The target is a DUF86 domain-containing protein from a Chloroflexota bacterium.

Target sequence: MTRKRVYTDYLQDIAHYAEKAEQFVAGLDFEHFAANEEKTLAVTHALQIIGEAASHLPASLKQRYPDVSWVDIVGMRNLIVHGYYLVDLEVVWKTVQIDLPPLREVVAKMQRDLEQSDTDA

Starting minibinder sequence: SRERERFRRRFLAAIEQFRRDLAAVVAANGPASAPSPFKLLAFLNFLHEIYADGVENGDDPDEVLEEIRRKIREFLALHQ

Computed backbone of the complex, before any changes:
């Protein structure tokens, strides 16, 4: 029906899976995270879903929120799980701890802005 | 194969050297010069894609590793 409803769904996916990734690491230090294959796979998968959802957002929308590194986030959709696990679980863990909370705040603002734009249209 | 395993080890060695070199750049220029975790993760995945494509296509490992090292040099230069 409307393209704004489709973009709202992708923003909801980003918000949901960012929250899930944070929950998966909650209360762990890095050593316990890295030793838990279920959690490392779940977090990696959440990041891939976030990247895929971000890839569906139009460039014009992303340009309105330039503080987010959209190119880098979209790149996560193709994370190579096997090679990724071998090389950089610490970077995965830091991404969840450092980058996901600010992303969630921006996505919440994007969702509010889109809802206000719908009522004005 | 032995050739593929050697290629994999050389790739992993290049990644380890990149990590050391990035740490040195950050130490010399201060913590604000560090790439964000998102940017570092995306860059590492990009390097893995170059390697994985090289394996899939049967490309010459020396040429693939030279491209990877070139991308690493360019990335490090942006953080100095």
């Amino acid at each position: 029906m409307t393209r704004k409803r489709v973009y709202t769904d992708y923003l909801q996916d980003i918000a949901h899976y960012a929250e899930k990734a944070e929950q998966f690491v909650a209360g762990l230090d890095f050593e316990h995270f890295a030793a838990n294959e279920e959690k490392t796979l779940a977090v990696t998968h959440a990041l891939q879903i976030i990247g895929e959802a971000a890839s569906h957002l139009p460039a014009s929308l992303k340009q309105r929120y330039p503080d987010v590194s959209w190119v880098d986030i979209v790149g996560m959709r193709n994370l190579i799980v096997h090679g990724y696990y071998l090389v950089d679980l610490e970077v995965v863990w830091k991404t969840v701890q450092i980058d996901l909370p600010p992303l969630r705040e921006v996505v919440a603002k994007m969702q509010r802005d889109l809802e206000q734009s719908d009522t004005d249209a | 194969s032995r050739e593929r395993e050697r290629f994999r080890r050389r790739f992993l060695a290049a990644i380890e050297q990149f990590r050391r070199d990035l740490a040195a750049v950050v130490a010399a220029n201060g913590p604000a010069s560090a790439p964000s975790p998102f940017k570092l993760l995306a860059f590492l995945n990009f390097l893995h894609e170059i390697y994985a494509d090289g394996v899939e296509n049967g490309d010459d490992p020396d040429e693939v590793l030279e491209e990877i090292r070139r991308k690493i040099r360019e990335f490090l230069a942006l953080h100095q």

Every structure described here, and every gain, loss or lack of change, is computed rather than measured.

## Mutant 1: R19Y

R19Y is predicted to be very harmful. Arg19, on the binder's first helix, forms a salt bridge with target Asp88, rests against Val87 and hydrogen-bonds to its backbone. Tyrosine replaces a flexible, charged chain with a rigid, neutral ring that may fit poorly here. The mutant has no reliable modelled pose, so the cause is uncertain, and the starting sequence remains the working design.

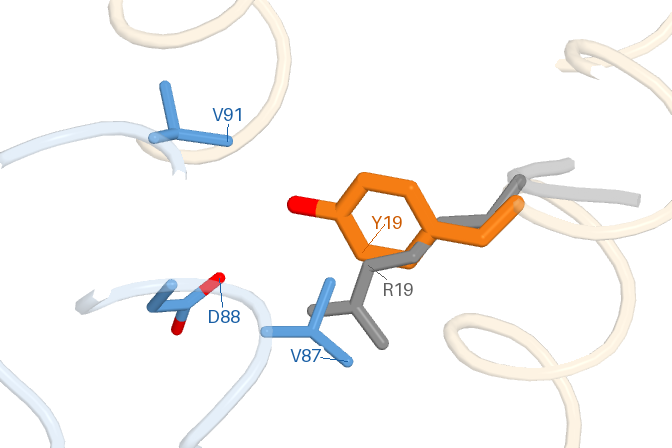
R19Y beside target Val87, Asp88 and Val91, with the old side chain gray, the new one orange and the target's residues blue. Only one of the repeated predictions is pictured each time, with dashes for its possible hydrogen bonds; only those that persist from model to model count as bonds in the text.

## Mutant 2: P37L

The predicted effect of P37L is negative. Binder Pro37, in the second helix, lies against target Lys94, Thr95, Ile98 and Asp99. Its compact ring may suit this surface better than a projecting, branched side chain, although the leucine cannot be placed with confidence. Proline is kept.

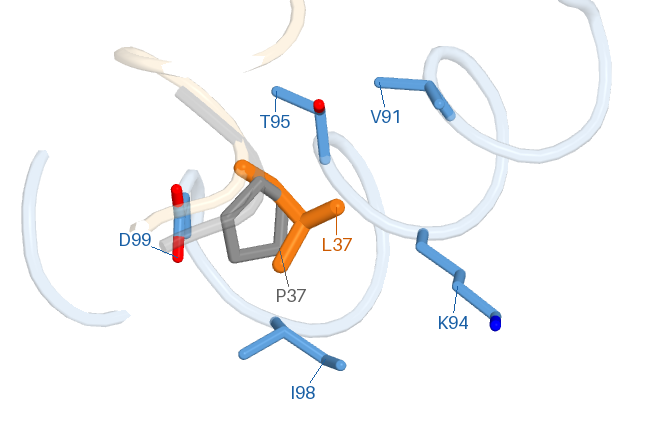
P37L with target Lys94, Thr95, Ile98 and Asp99.

## Mutant 3: L12I and L41G

With L12I and L41G together, predicted affinity falls sharply. Binder Leu12 has no consistent contact with the target, whereas Leu41 sits among the target's nonpolar Met76, Leu79, Val91 and Val92. Glycine removes that side chain and tends to weaken helices, making it the likelier cause. The substitutions are not separated, however, and no dependable complex emerges. Both are dropped.

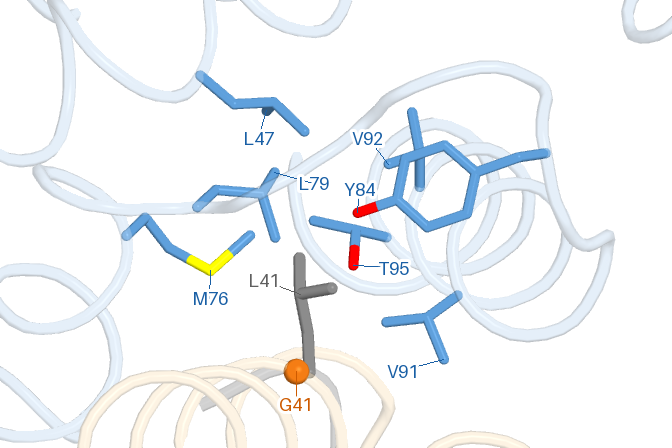
L41G among target residues including Met76, Leu79, Val91 and Val92.

## Mutant 4: R19K and N45D

Combining R19K with N45D is expected to hurt. Lysine keeps the charge of binder Arg19 but has less reach and fewer hydrogen-bond donors. Binder Asn45 touches target Leu79 and hydrogen-bonds to the backbone of Ile80; aspartate loses the amide donor and brings a negative charge to these nonpolar residues. With the pose unresolved, either could be responsible, and neither is adopted.

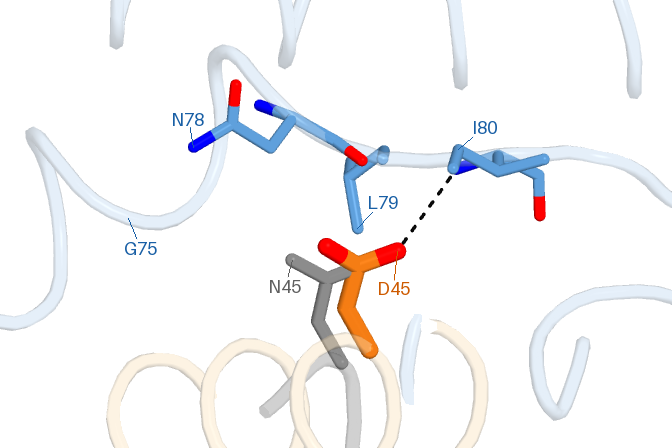
N45D near target Gly75, Asn78, Leu79 and Ile80.

## Mutant 5: A52V and A77R

A52V with A77R is predicted to be harmless, though it offers no benefit. Neither binder position holds a lasting contact with the target before or after, which probably explains the tolerance. Elsewhere, binder Arg19 gives up its hydrogen bond to the target's Val87 backbone and gains a salt bridge with Glu90. The working design stays as it is.

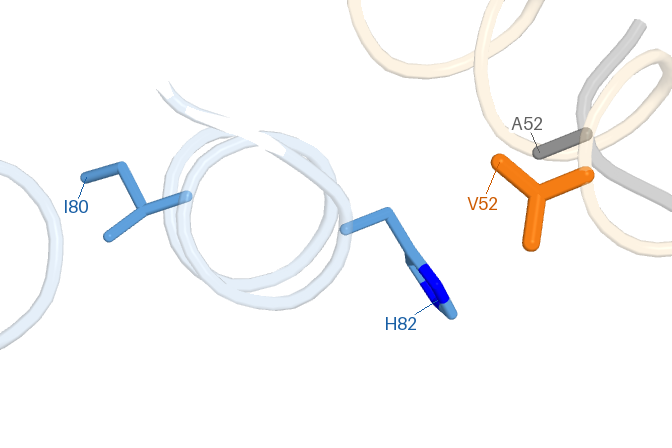
A52V with target Ile80 and His82.

## Mutant 6: N45S

Predicted affinity is essentially unchanged by N45S. The shorter serine loses the packing on target Leu79 and the bond to the Ile80 backbone, and only grazes Gly75, Asn78 and Leu79. Meanwhile, binder Leu12 meets target Tyr85 and binder His48 meets Ile80, perhaps compensating. The asparagine's hydrogen bond appears dispensable, but serine is not carried forward.

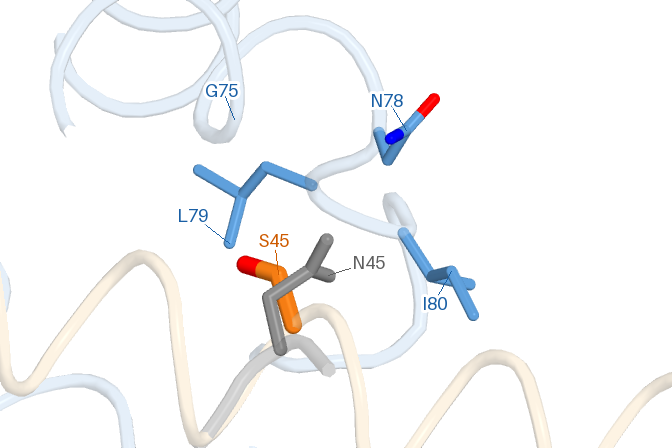
N45S beside target Gly75, Asn78, Leu79 and Ile80.

## Mutant 7: K39R and L41I

The pair K39R and L41I has a negative predicted effect. Binder Lys39 forms a salt bridge with target Asp72, which arginine could in principle preserve. Isoleucine is as nonpolar as Leu41, but branches closer to the backbone and may fit less well against target Met76 and Leu79. No trustworthy pose is available to distinguish the two, and both are set aside.

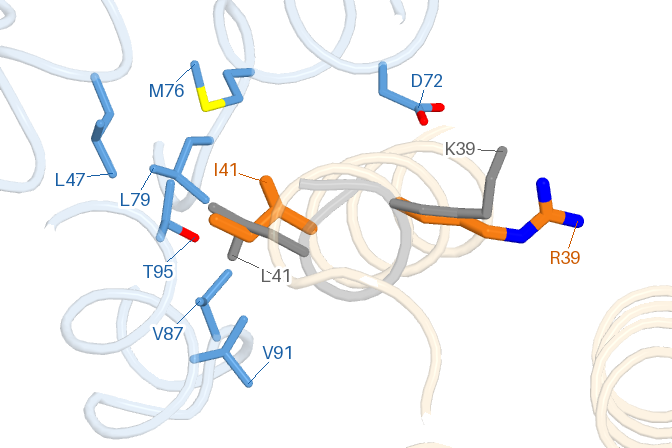
K39R and L41I with target residues including Asp72, Met76, Leu79 and Val91.

## Mutant 8: P37R and N45W

Together, P37R and N45W have a neutral predicted effect. Binder Arg37 keeps proline's contacts with target Lys94, Ile98 and Asp99, exchanges Thr95 for Val91 and forms a salt bridge with Asp99. Binder Trp45 spreads over target Leu79, Ile80 and Tyr85 and hydrogen-bonds to the Asn78 backbone.

The binder also shifts. Its Phe38 loses a backbone hydrogen bond to target Asp99, Lys39 loses its salt bridge, and Leu41 leaves Met76, while Ser36 gains a hydrogen bond to Asp72. Gains and losses seem to cancel, and the working design is unchanged.

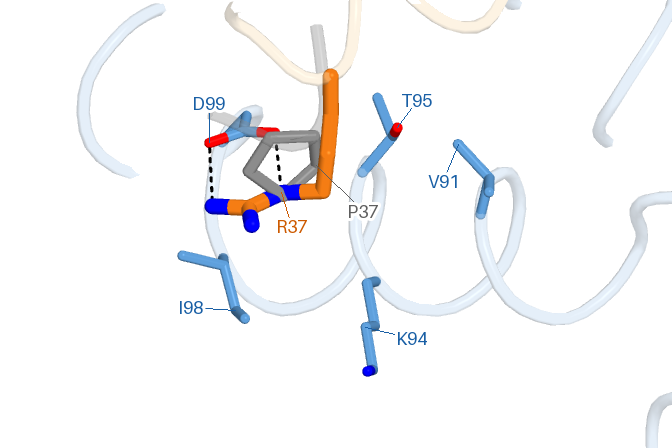
P37R with target Val91, Lys94, Ile98 and Asp99.

## Mutant 9: K39V and N45D

K39V combined with N45D is expected to hurt badly. Valine cannot reproduce the salt bridge from binder Lys39 to target Asp72, and aspartate again brings charge toward target Leu79 and Ile80. Both mutants containing Asp45 fare poorly and lack a settled pose, which casts suspicion on it, but each carries another substitution. This pair is discarded.

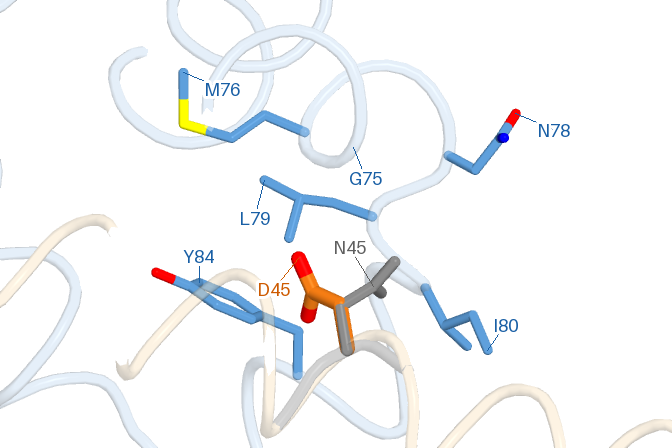
N45D laid onto the working design's pose, near target Asn78, Leu79 and Ile80.

## Mutant 10: L41I and E49D

Predicted affinity falls with L41I and E49D, and the placement of the binder becomes uncertain. Its Glu49 only brushes target Asn78 and Ile80, so shortening it would seem a minor change. Isoleucine at binder position 41 has now accompanied a decline with different partners, suggesting that shape matters in the target's nonpolar patch. Neither substitution is retained.

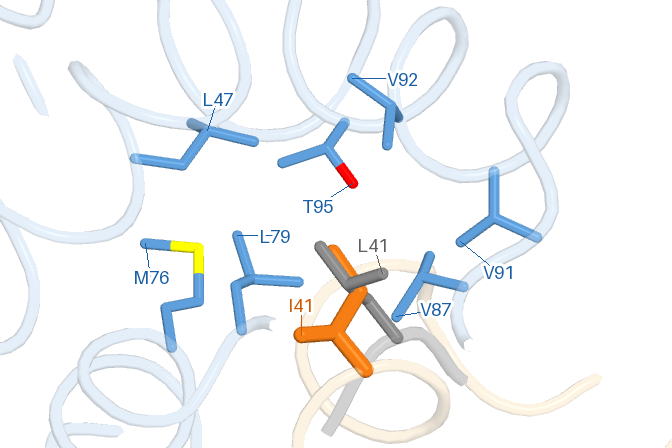
L41I among target Met76, Leu79, Val91 and Val92.

## Mutant 11: F38K

The predicted effect of F38K is strongly negative. Binder Phe38 nestles among target Ile73, Met76, Thr95, Asp99, Leu100 and Leu103, and its backbone hydrogen-bonds to Asp99. Lysine would put a charge into this largely nonpolar pocket, probably at a high cost in lost hydration. The mutant finds no convincing pose and is not kept.

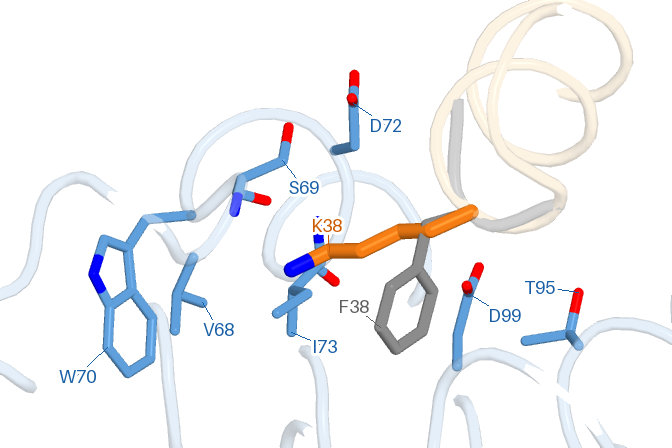
F38K laid onto the working design's pose, with target Asp72, Ile73, Thr95 and Asp99.

## Mutant 12: F38R

F38R is predicted to be severely harmful, again leaving the complex poorly defined. Arginine has a flat end group, and target Asp72 and Asp99 are nearby, yet it does not stand in for the phenyl ring. The pocket apparently needs a nonpolar occupant despite the acids around it. Phe38 stays in the working design.

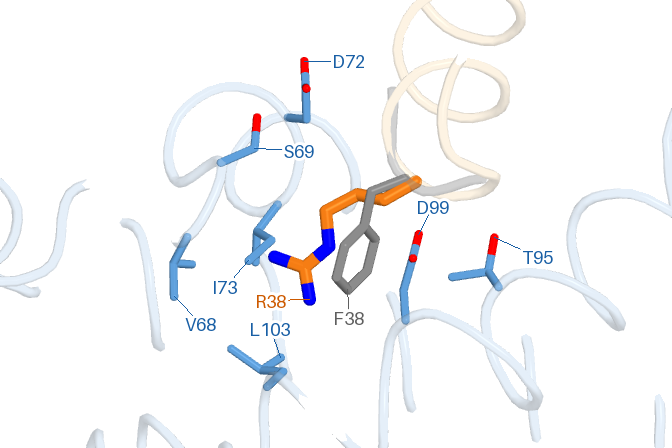
F38R laid onto the working design's pose, with target Asp72, Ile73, Asp99 and Leu103.

## Mutant 13: L41Q and E49Q

Predicted affinity drops steeply with L41Q and E49Q. Glutamine at binder position 41 would press a polar amide against target Met76, Leu79, Val91 and Val92, whose side chains offer it little hydrogen bonding. That seems more costly than neutralizing the peripheral Glu49, though the paired change and an indeterminate pose leave this an inference. Both are left behind.

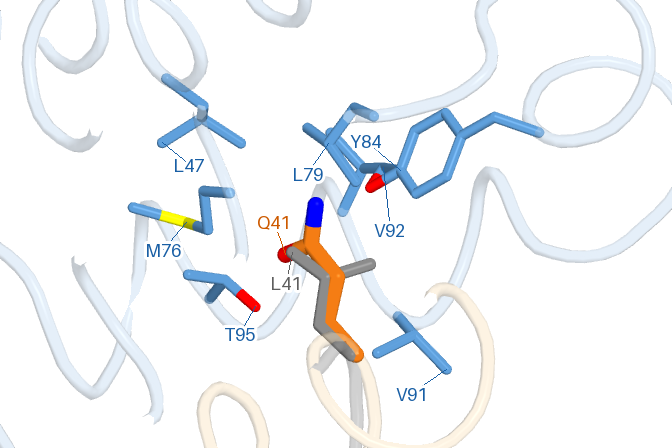
L41Q laid onto the working design's pose, among target Met76, Leu79, Val91 and Val92.

## Mutant 14: R19N and A52V

R19N with A52V is predicted to be harmless. Binder Asn19 still touches target Val87 but loses the backbone hydrogen bond and the Asp88 salt bridge. Binder Val52 skims target Ile80, and His48 gains contact with it. The salt bridge thus appears optional, at least in this pairing, so its loss alone is unlikely to explain R19Y. With nothing gained, the working design stands.

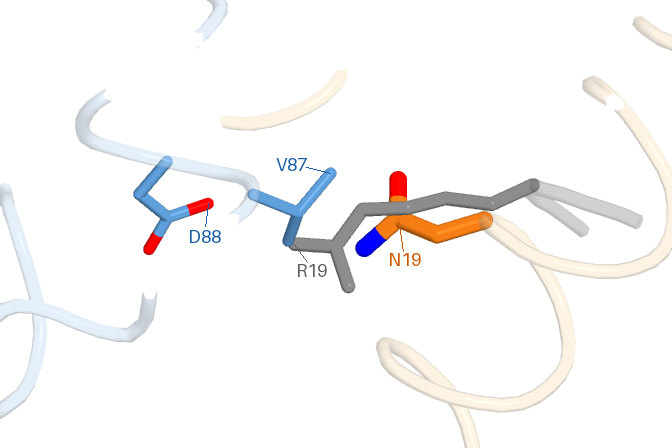
R19N beside target Val87 and Asp88.

## Mutant 15: L12P

L12P leaves predicted affinity about level. Proline often disrupts a helix, but neither it nor the original leucine makes a persistent target contact. Binder Phe11 and His48 pick up target Tyr85, while Arg19 loses its bond to the Val87 backbone. This tolerance strengthens the suspicion that L41G caused the decline in mutant 3. Proline is not adopted.

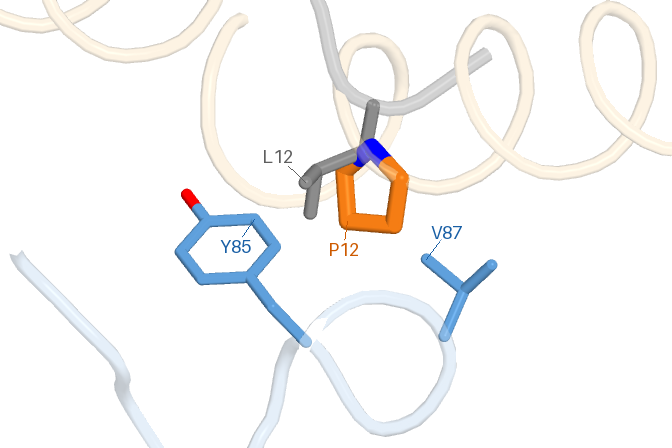
L12P near target Tyr85 and Val87.

## Mutant 16: F38L

Predicted affinity rises sharply with F38L. Binder Leu38 keeps the contacts with target Ile73, Met76, Thr95 and Asp99, including the backbone hydrogen bond, and touches Asp72 while no longer reaching Leu100 or Leu103. Binder Pro37 leaves Asp99 but gains a backbone hydrogen bond to Thr95, Glu49 bonds to target Asn78, and Arg19 loses its bond to Val87.

A smaller side chain that is still nonpolar may let the helix settle differently, although these contacts do not fully explain the size of the gain. This mutant becomes the working design.

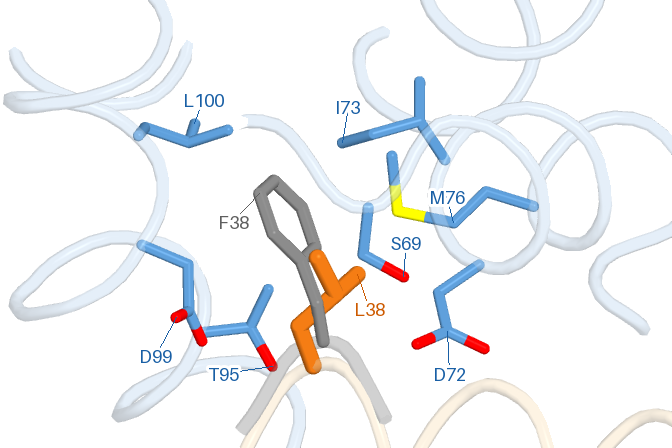
F38L among target Asp72, Ile73, Met76, Thr95 and Asp99.

## Mutant 17: L41W

On the Leu38 background, L41W is expected to help greatly. Tryptophan preserves leucine's packing on target Met76, Leu79, Val91 and Val92, extends to Ile80 and Val87, and hydrogen-bonds to Thr95. The broad indole probably fills the patch more completely while its NH finds a polar partner.

The binder's first helix also engages: Leu12 meets target Tyr85, Ile15 meets Leu86, and Arg19 bonds to the Leu86 backbone. However, binder Leu38 loses Met76 and Thr95, and Pro37 loses its hydrogen bond. Trp41 joins the working design.

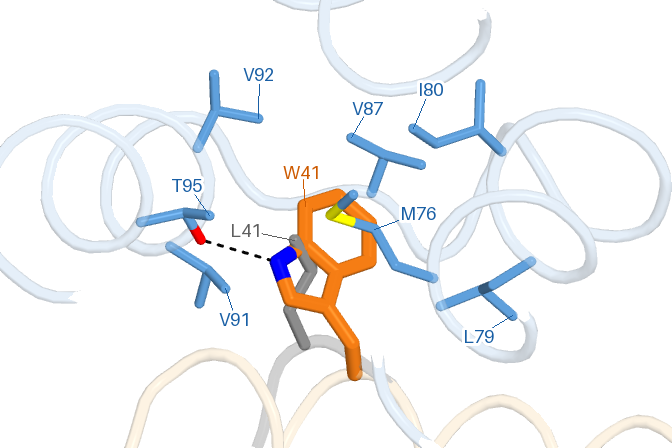
L41W with target Met76, Leu79, Ile80, Val87, Val91, Val92 and Thr95.

## Mutant 18: L38F and A42G

The predicted effect of L38F with A42G is positive. Restored to the binder, Phe38 reaches target Met76, Thr95 and Leu103, which leucine misses in the Trp41 design, and keeps the backbone bond to Asp99. Binder position 42, whose alanine rested on target Asp72, now scarcely meets it. Binder Leu40 gains target Val91, and Asn45 loses Asn78.

Trp41, the room left by Gly42, or both may favor the larger ring, but neither new substitution can be credited alone. Both are carried forward.

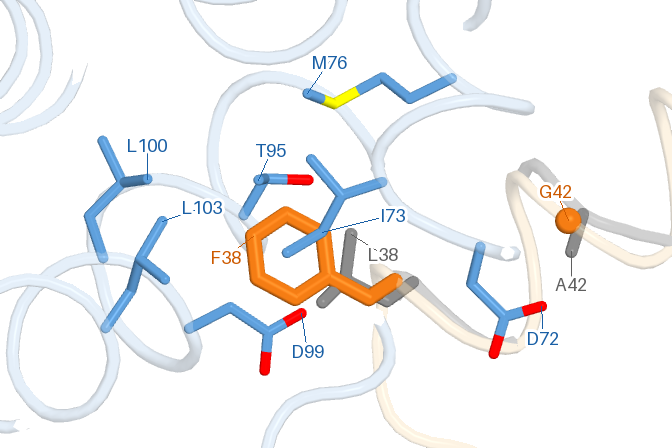
L38F and A42G with target Asp72, Ile73, Met76, Thr95, Asp99 and Leu103.

## What the predictions favor

Mutant 18 is the best design overall, with predicted affinity far above the start and a confidently modelled interface. Its net substitutions are L41W and A42G.

Final sequence: SRERERFRRRFLAAIEQFRRDLAAVVAANGPASAPSPFKLWGFLNFLHEIYADGVENGDDPDEVLEEIRRKIREFLALHQ

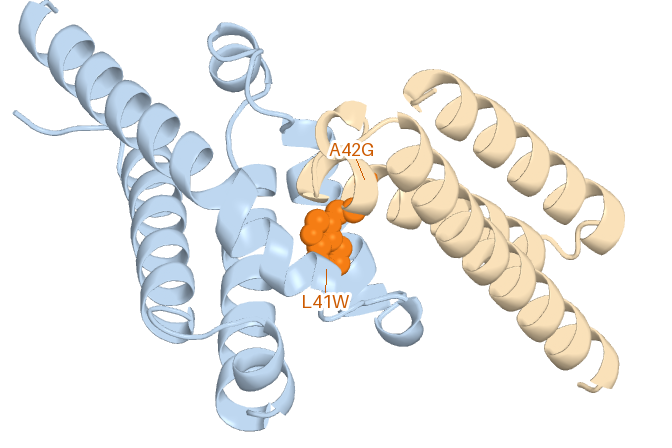
The final complex, with the target pale blue, the binder pale orange and side chains that differ from the start as orange spheres.

The predictions favor nonpolar anchors at binder positions 38 and 41. Position 41 does best with tryptophan, which covers the target's Met76, Leu79, Val91 and Val92 patch and bonds to Thr95. Position 38 needs leucine or phenylalanine against target Ile73 and Met76, with its backbone bonded to Asp99. The better size seems to depend on its neighbors: leucine with Leu41 and Ala42, phenylalanine with Trp41 and Gly42.

Around these anchors, the best design keeps Pro37 against the target's Lys94 to Asp99 stretch, and pairs Lys39 with target Asp72 and Arg19 with Asp88, though neither salt bridge appears indispensable. Binder Phe11, Leu12, Ile15 and His48 cover the target's Tyr85 and Leu86, with His48 also hydrogen-bonding to Tyr85 and the His82 backbone. Position 45 accepts neutral side chains of varied size.

The predictions argue most clearly against positive charge at binder position 38, tyrosine at 19 and leucine at 37. On evidence from paired substitutions only, they also disfavor glycine, glutamine or isoleucine at 41 and aspartate at 45.